Mutating an antibody Fv against an acyl carrier protein

The target was an acyl carrier protein from Actinomycetes: MEKTAVLAQLKEYLETEVLRDTAIELTDETPLLEWGILTSLMTAQLVGHIRESYGLYVPAEKVVGAHFRNLDSITDLVLELDGDPHARI

The starting Fv, numbered sequentially along each chain, was: VH: EVHLLESGGNLVQPGGSLRLSCAASGFIVKFFDMSWVRQAPGKGLEWVSGVQANSDYTDYADAVKGRFTITRDNSKNTLYLQMNSLRAEDTAIYYCAKEVQSDIFYNGASWGQGTLVTVSS VL: DIQMTQSPSSLSASVGDRVTITCQASQDISDELAWYQQKPGKAPELRIYDGTSLDTGVPSRFSGSGSGTDFTFTISSLQPEDIATYYCQQYYTGRVTFGPGTKVDIK

Predicted complex (target, then binder):
Amino acid sequence: MEKTAVLAQLKEYLETEVLRDTAIELTDETPLLEWGILTSLMTAQLVGHIRESYGLYVPAEKVVGAHFRNLDSITDLVLELDGDPHARI
Amino acid sequence: EVHLLESGGNLVQPGGSLRLSCAASGFIVKFFDMSWVRQAPGKGLEWVSGVQANSDYTDYADAVKGRFTITRDNSKNTLYLQMNSLRAEDTAIYYCAKEVQSDIFYNGASWGQGTLVTVSS
Amino acid sequence: DIQMTQSPSSLSASVGDRVTITCQASQDISDELAWYQQKPGKAPELRIYDGTSLDTGVPSRFSGSGSGTDFTFTISSLQPEDIATYYCQQYYTGRVTFGPGTKVDIK
């Protein structure tokens, strides 16, 4: 699983599903929390998307600002889970 | 960094119209409850209108209902207030405000510097 | 609409004094109350949200308490930069309302 590919896929997901009627183009460091992109609903949808797209379980204790603050941090979380056999669904 | 910039305040005659704009940066207006709040000279804060996060639901103070319309343009990240049938008592500084959000992740409130509307003959 | 009242309307205190402002709602608003500080010529700034929680970066001398209908805002040790008018705001309904404000000055 390649970092640049995962980042591009998550970027496309958020831009298509969350930002569709805005002019916003995300960078890997766009502050998702400060901008309001990740509410409870959107975060749950993103976690579900990670499960469906990569077969990865995101533990509740990982749903924190340090992991979800931008695309770079979310991508790093996905790669961390990919390397963990217990995260596979 | 959150920034809100109001514009469009002007001197108008009673019965006239104005459109206020609030250009936002550092956050996406779609995802927050947004408000217009006014303050007449020497007076307190008075909520005027709001639009709900992730929704087209809007509401208005009784004093402005039927005369003012709040809109949000997500493609421009901008909030508007169309003010019609203006009266002398509408004279105030008009602030655009991003309301506090304490969902899964906390995000505090922020206000612009305001734009002055004067309704006078 | 939910009526908000504040007491006192104004006060004057010395640097270092404890300052207390109260706010009452005309109905139960749970904890959905904010406190704003407005310095002369400036826009209001959030200090307390959800009745008791400090906004990011707000000094610990500020605190809020209460729930339901009765709310209190406290400055434990008044500083010169705290000169302002303070407003409570309910956001329990989508028809937000503000208290009339409390002007705080230093003697």

All structures and binding outcomes here were predicted by a model, not measured.

Round 1 changed H:Gly26 to Met and H:Phe105 to Trp (H: and L: mark the binder's heavy and light chains; target residues have no prefix). Taken together, the mutations appeared to favor predicted binding. In CDR-H3, H:Phe105 had lain against Leu33, Leu38, Val64, Gly65 and Phe68. Trp gave up Leu38 but reached Thr39, Thr43 and Val63 and hydrogen-bonded to Thr43, suggesting that a larger ring with a donor suited this mostly hydrophobic patch. H:Met26 kept the backbone hydrogen bond to Trp35, while H:Asn107 lost its bond to Glu34. The variant became the current lead.

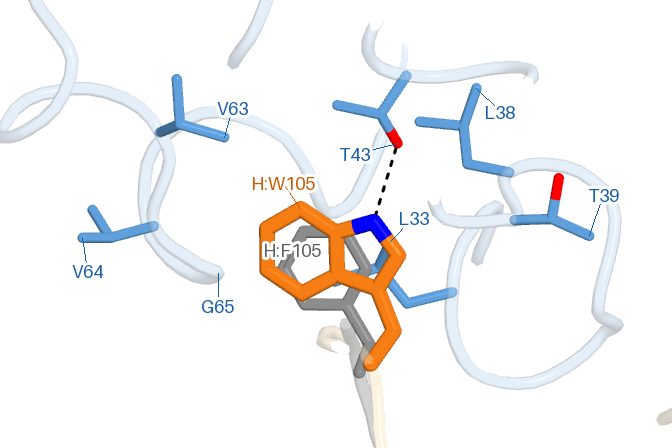
H:Phe105 to Trp beside Leu33, Thr43 and Val63, with the old side chain gray, the new one orange and target residues blue. The close-ups each come from a single predicted structure, whose polar contacts are dashed; only those that persist from model to model count as bonds in the text.

Round 2 combined H:Met26 to Gly, H:Ile28 to Val, H:Trp105 to Glu and L:Arg95 to Pro. In predicted binding, the advantage went to the current lead by a wide margin. The model could not place the variant reliably. Putting a carboxylate where the indole had met hydrophobic residues was a plausible cause, though the other mutations may have contributed.

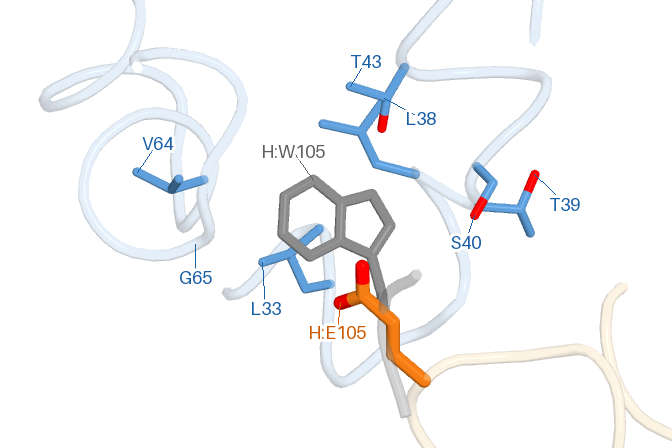
H:Trp105 to Glu, with Leu33, Leu38, Thr43 and Val64.

Round 3 tried H:Asp103 to Tyr and H:Trp105 to Tyr, which seemed strongly unfavorable to modelled binding. H:Tyr103 still touched Ser40 but lacked the aspartate's hydrogen bonds to its backbone and side chain. H:Tyr105 met only Leu33 and Glu34, hydrogen-bonding to the latter, so the loop had lost much of its hold at both positions.

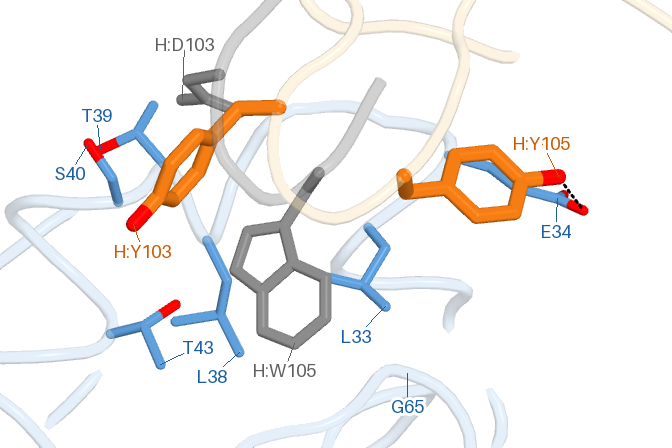
H:Trp105 to Tyr and H:Asp103 to Tyr, with Leu33, Glu34, Ser40 and Thr43.

Round 4 changed H:Phe27 to Asp, H:Ile28 to Pro, H:Lys30 to Arg and H:Phe31 to Ile, all in CDR-H1. With these installed, the Fv was predicted to be a far inferior binder. No dependable pose emerged. In the lead, H:Ile28 shared a backbone hydrogen bond with Trp35, H:Lys30 formed a salt bridge with Asp21, and H:Phe31 covered Val18, Leu19, Gly36 and Ile37. Proline, being rigid and lacking an amide hydrogen, may have helped upset that arrangement.

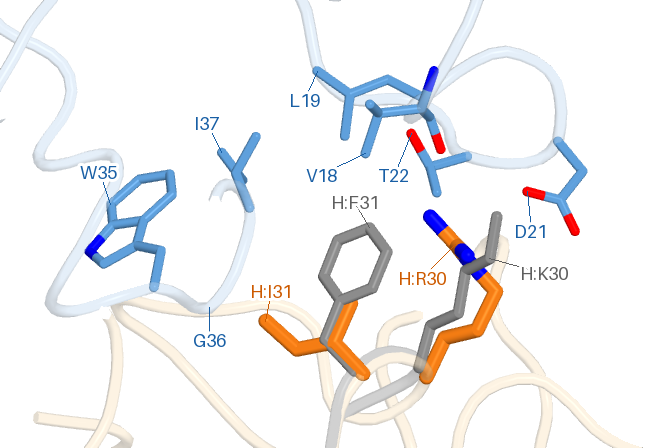
H:Phe31 to Ile and H:Lys30 to Arg, overlaid on the earlier design's pose near Val18, Asp21 and Ile37.

Round 5 paired H:Ile28 to Val with H:Phe31 to Gln. Under this variant, interaction with the target was predicted to be favored. H:Val28 kept Ile24, Ile37 and the backbone bond to Trp35, and traded packing against Trp35 for Leu19. H:Gln31 let go of Leu19 and Ile37 but hydrogen-bonded to the Gly36 backbone, which may have been better served by an amide than a ring. Nearby, H:Lys30 reached Thr22 and the framework residue H:Ser75 gained a backbone bond to Asp21. Both mutations were carried forward.

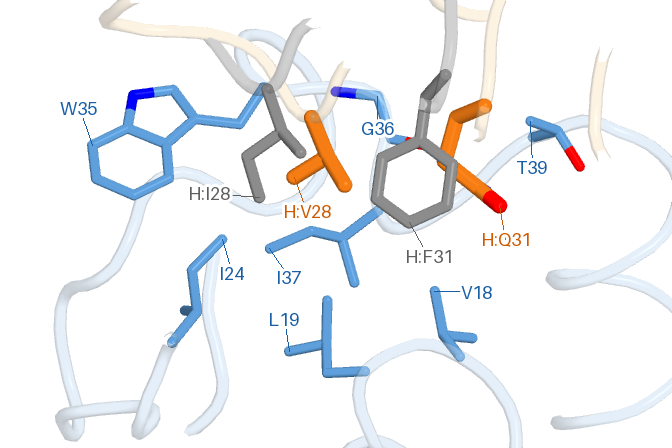
H:Ile28 to Val and H:Phe31 to Gln, with Leu19, Ile24, Trp35 and Gly36.

Round 6 set H:Gln31 to His and H:Asp103 to His against the current lead, and the predicted advantage lay with the lead. H:His31 bonded to the backbones of Val18 and Ile37 as well as Gly36. However, H:His103 held Ser40 only through its own backbone, H:Val28 lost Leu19, and H:Lys30 lost Val18 and Thr22. The added bonds apparently did not repay those losses.

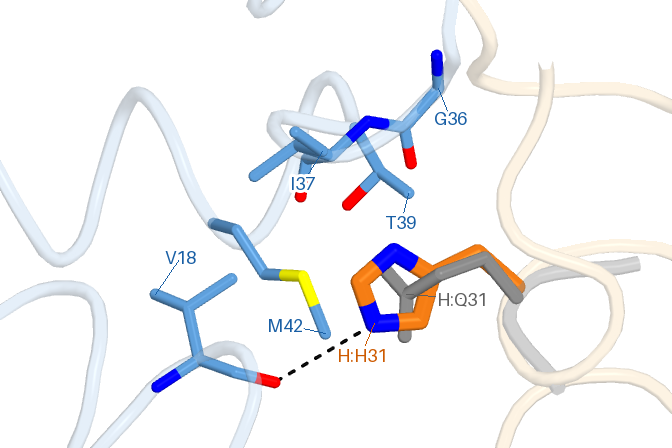
H:Gln31 to His, with Val18, Gly36, Ile37, Thr39 and Met42.

Round 7 introduced H:Phe32 to Gly, H:Asp103 to Thr, H:Ile104 to Phe and H:Tyr106 to Phe. Placed in the current lead, they seemed very unfavorable to computed binding. The pose was too uncertain to read. H:Phe32 had rested on Gly36, and H:Asp103 and H:Ile104 had both held Ser40, so both loops may have been disturbed at once.

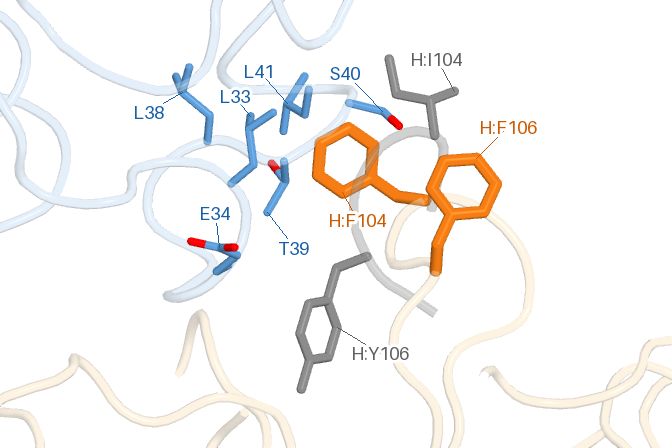
H:Ile104 to Phe and H:Tyr106 to Phe, overlaid on the earlier design's pose near Leu33, Thr39 and Ser40.

Round 8 changed H:Phe32 to Asn and H:Ile104 to Leu. With both in place, the Fv was expected to bind much more poorly. H:Leu104 kept the Ser40 contacts and added Thr43, but H:Asn32 only grazed Gly36, and H:Gln31 lost its hydrogen bond there. The phenyl ring may have braced its neighbor, although neither mutation was tested alone.

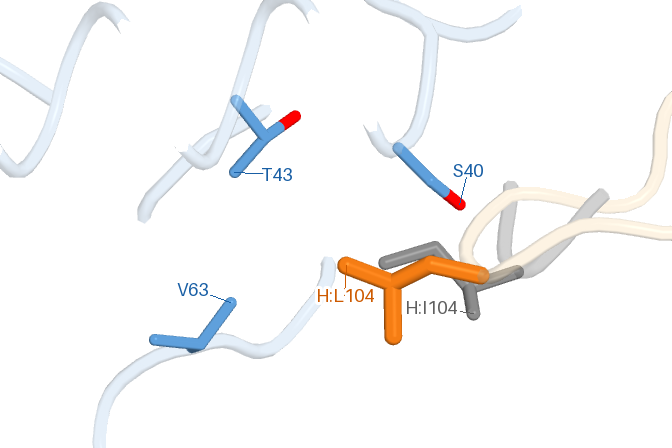
H:Ile104 to Leu, with Ser40, Thr43 and Val63.

Round 9 brought H:Met26 to Gly, H:Asn54 to Gly, H:Ser55 to Thr and L:Glu32 to Tyr. Under this variant, the modelled interaction was favored. H:Gly26, like the Met before it, only brushed Glu34 and Trp35, and the other sites, in CDR-H2 and CDR-L1, made no consistent contact before or after. H:Val28 gained packing on Trp35 and H:Asn107 a bond to the Leu33 backbone, while some packing on Thr22, Thr39 and Thr43 was lost. These shifts did not clearly explain the gain. All four mutations entered the current lead.

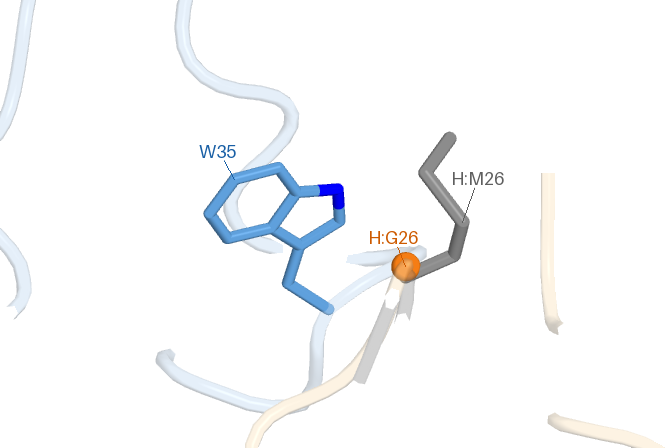
H:Met26 to Gly, beside Trp35.

Round 10 tried H:Val28 to Asn and H:Trp105 to Tyr. Taken as a pair, they appeared to disfavor predicted binding heavily. The model settled on no trustworthy pose. A polar amide was probably a poor match for Leu19, Ile24, Trp35 and Ile37 around H:Val28, and in round 3 Tyr had already failed to reproduce the indole's contacts.

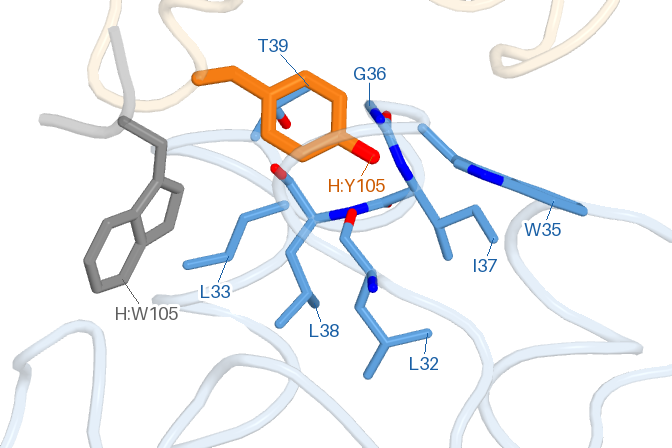
H:Trp105 to Tyr, overlaid on the earlier design's pose near Leu33, Leu38 and Thr39.

Round 11 compared H:Gln31 to Trp, H:Gln101 to Ser, H:Asp103 to Leu and H:Trp105 to Val with the current lead. The lead had a large predicted advantage. The variant's contacts could not be assigned with confidence, but it had replaced the side chains that hydrogen-bonded to Gly36, Ser40 and Thr43, and Val was presumably too small to span the indole's patch.

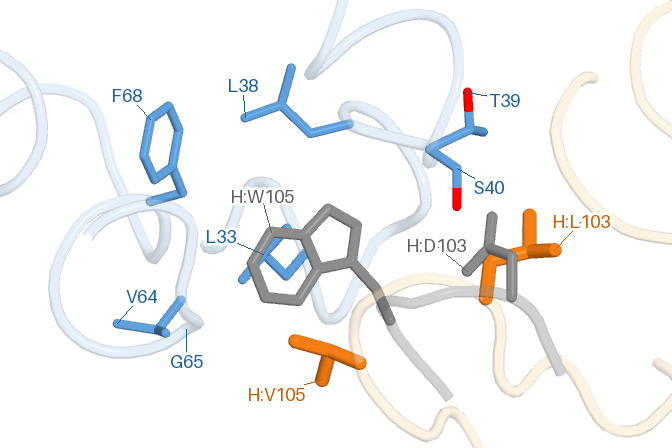
H:Trp105 to Val and H:Asp103 to Leu, with Leu33, Ser40, Val64 and Phe68.

Round 12 placed H:Val28 to Ile and H:Trp105 to Ile in the current lead, where they seemed highly unfavorable to predicted binding. H:Ile28 kept every contact of the valine, whereas H:Ile105 reached only Leu33 and Glu34. H:Ile104 picked up Leu33 and Thr39, and H:Asn107 lost its bond to Leu33. Losing the indole was the likelier cause, suggesting that hydrophobicity without reach was not enough.

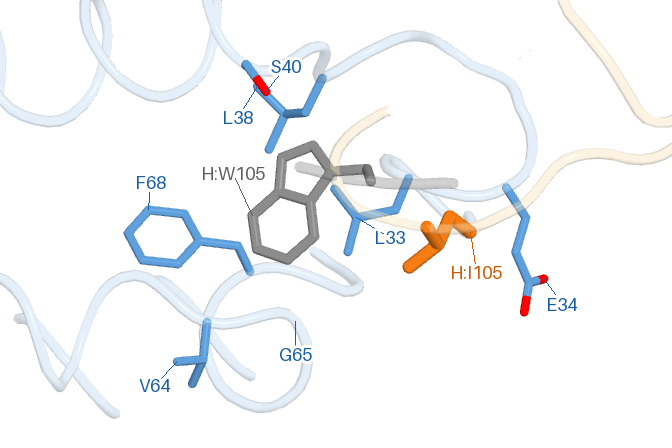
H:Trp105 to Ile, with Leu33, Glu34, Val64 and Phe68.

Round 13 changed H:Val28 to Ile, H:Gln31 to Phe, H:Tyr57 to Asn and H:Trp105 to Phe. With these installed, the Fv was modelled as a much weaker binder. Three mutations restored starting residues and their original contacts, giving up the hydrogen bonds to Gly36 and Thr43. H:Asn57, like the Tyr, had no steady partner. H:Lys30 also lost its bond to Val18, and framework contacts with Asp21 thinned. Packing alone apparently could not replace those polar contacts.

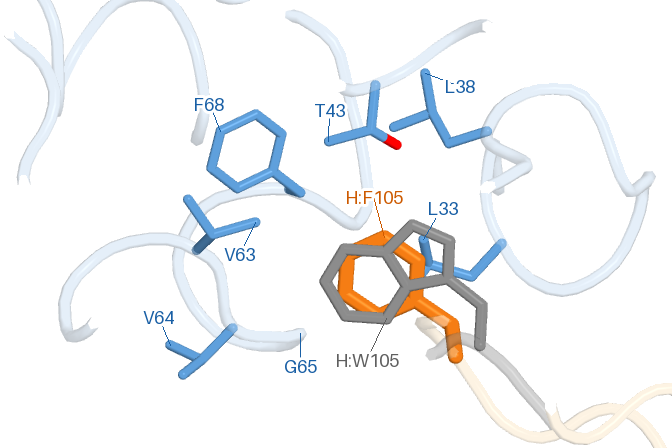
H:Trp105 to Phe, with Leu33, Thr43, Val63 and Phe68.

Round 14 paired H:Val28 to Ile with H:Trp105 to Glu. Under this variant, the computed interaction was strongly disfavored. H:Ile28 lost Leu19, and H:Gln31 lost Val18. H:Glu105 found a salt bridge with Arg69 but retained only Leu33 of the indole's partners, and one ion pair was probably poor compensation for so much packing.

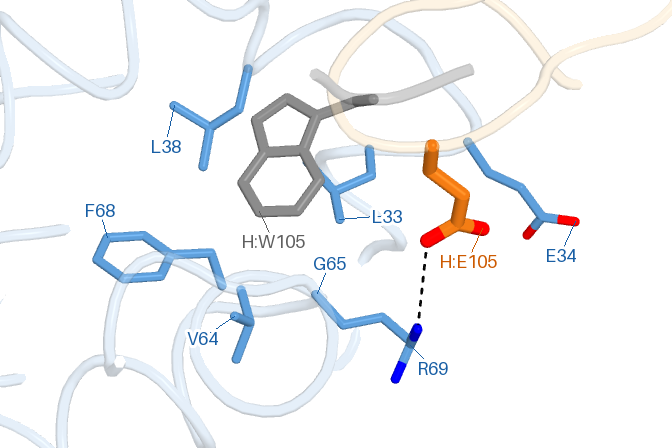
H:Trp105 to Glu, with Leu33, Phe68 and Arg69.

Round 15 tried H:Val28 to Pro and H:Trp105 to Asp. Together they appeared to disfavor modelled binding severely. With no reliable pose, the cause could only be inferred: proline may have disrupted the backbone pairing with Trp35, while a short, charged Asp offered little to Leu38, Val64 and Phe68.

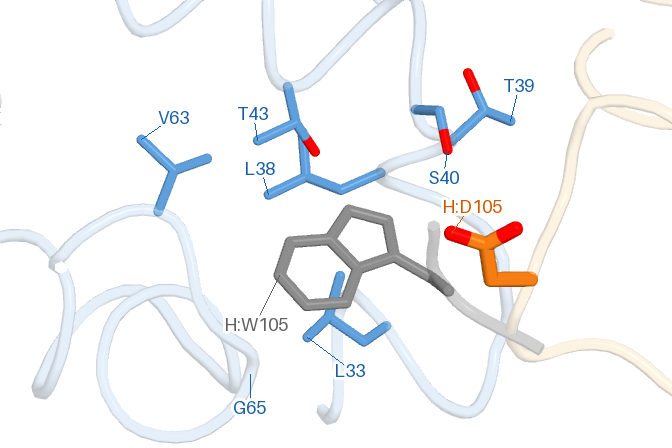
H:Trp105 to Asp, with Leu33, Leu38, Thr43 and Val63.

Round 16 set H:Gly26 to Ile and H:Gln101 to Tyr against the current lead, which came out far ahead in predicted binding. H:Ile26 now packed against Trp35, and H:Tyr101, like the Gln, only skimmed Thr39. H:Gln31 lost Val18, H:Trp105 lost Leu38 and H:Asn107 lost its bond to Leu33, although CDR-H3 gained packing on Thr39 and Thr43. These modest exchanges did not explain so large a drop.

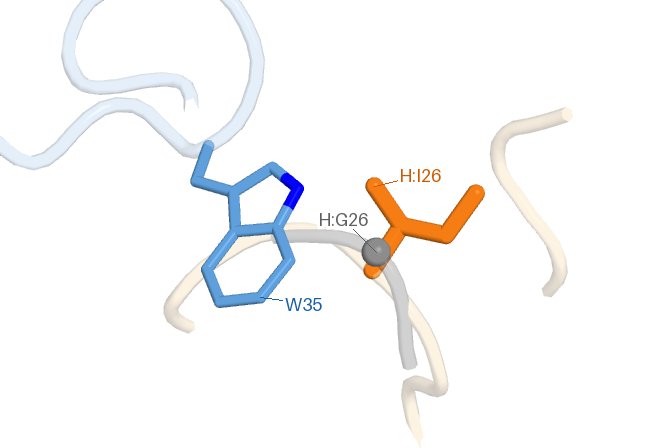
H:Gly26 to Ile, beside Trp35.

The best design overall came from round 9. It had a confidently modelled interface and was predicted to bind far better than the start. It carried H:Ile28 to Val, H:Phe31 to Gln, H:Asn54 to Gly, H:Ser55 to Thr, H:Phe105 to Trp and L:Glu32 to Tyr.

Its sequence was: VH: EVHLLESGGNLVQPGGSLRLSCAASGFVVKQFDMSWVRQAPGKGLEWVSGVQAGTDYTDYADAVKGRFTITRDNSKNTLYLQMNSLRAEDTAIYYCAKEVQSDIWYNGASWGQGTLVTVSS VL: DIQMTQSPSSLSASVGDRVTITCQASQDISDYLAWYQQKPGKAPELRIYDGTSLDTGVPSRFSGSGSGTDFTFTISSLQPEDIATYYCQQYYTGRVTFGPGTKVDIK

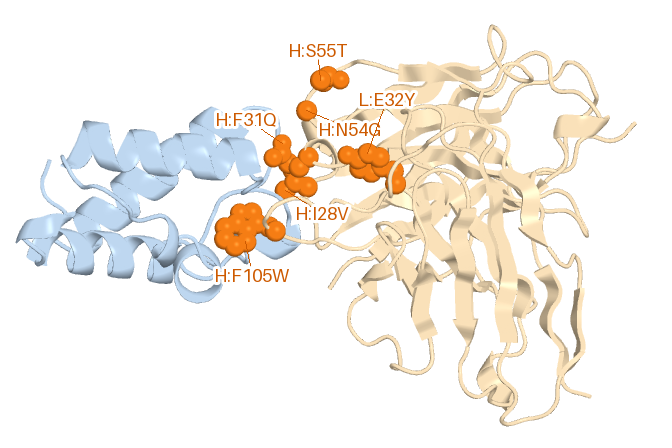
The whole final complex, with the target pale blue, the binder pale orange and side chains that differ from the start as orange spheres.

The predictions favored an interface carried by two heavy-chain loops, though mutations always came in groups, so each residue's role remained an inference. In CDR-H3 they favored a large aromatic with a hydrogen-bond donor, H:Trp105, spanning the patch from Leu33 to Phe68 and bonding to Thr43. Beside it, a small acceptor, H:Asp103, and an aliphatic H:Ile104 held Ser40, while the amide of H:Asn107 met the Leu33 and Glu34 backbones.

In CDR-H1 they favored a compact hydrophobe, H:Val28, with its backbone paired to Trp35, an amide, H:Gln31, bonding to Gly36, and an aromatic H:Phe32 alongside. A positive H:Lys30 met Asp21, supported by the framework residues H:Asn74 and H:Ser75.

The predictions went against every variant that replaced H:Trp105, whether with an acid, an aliphatic residue or a smaller ring, and every variant that gave up H:Asp103 or H:Phe32. They also argued for avoiding Pro or Asn in place of H:Val28, and the bulkier pairing of H:Ile26 with H:Tyr101.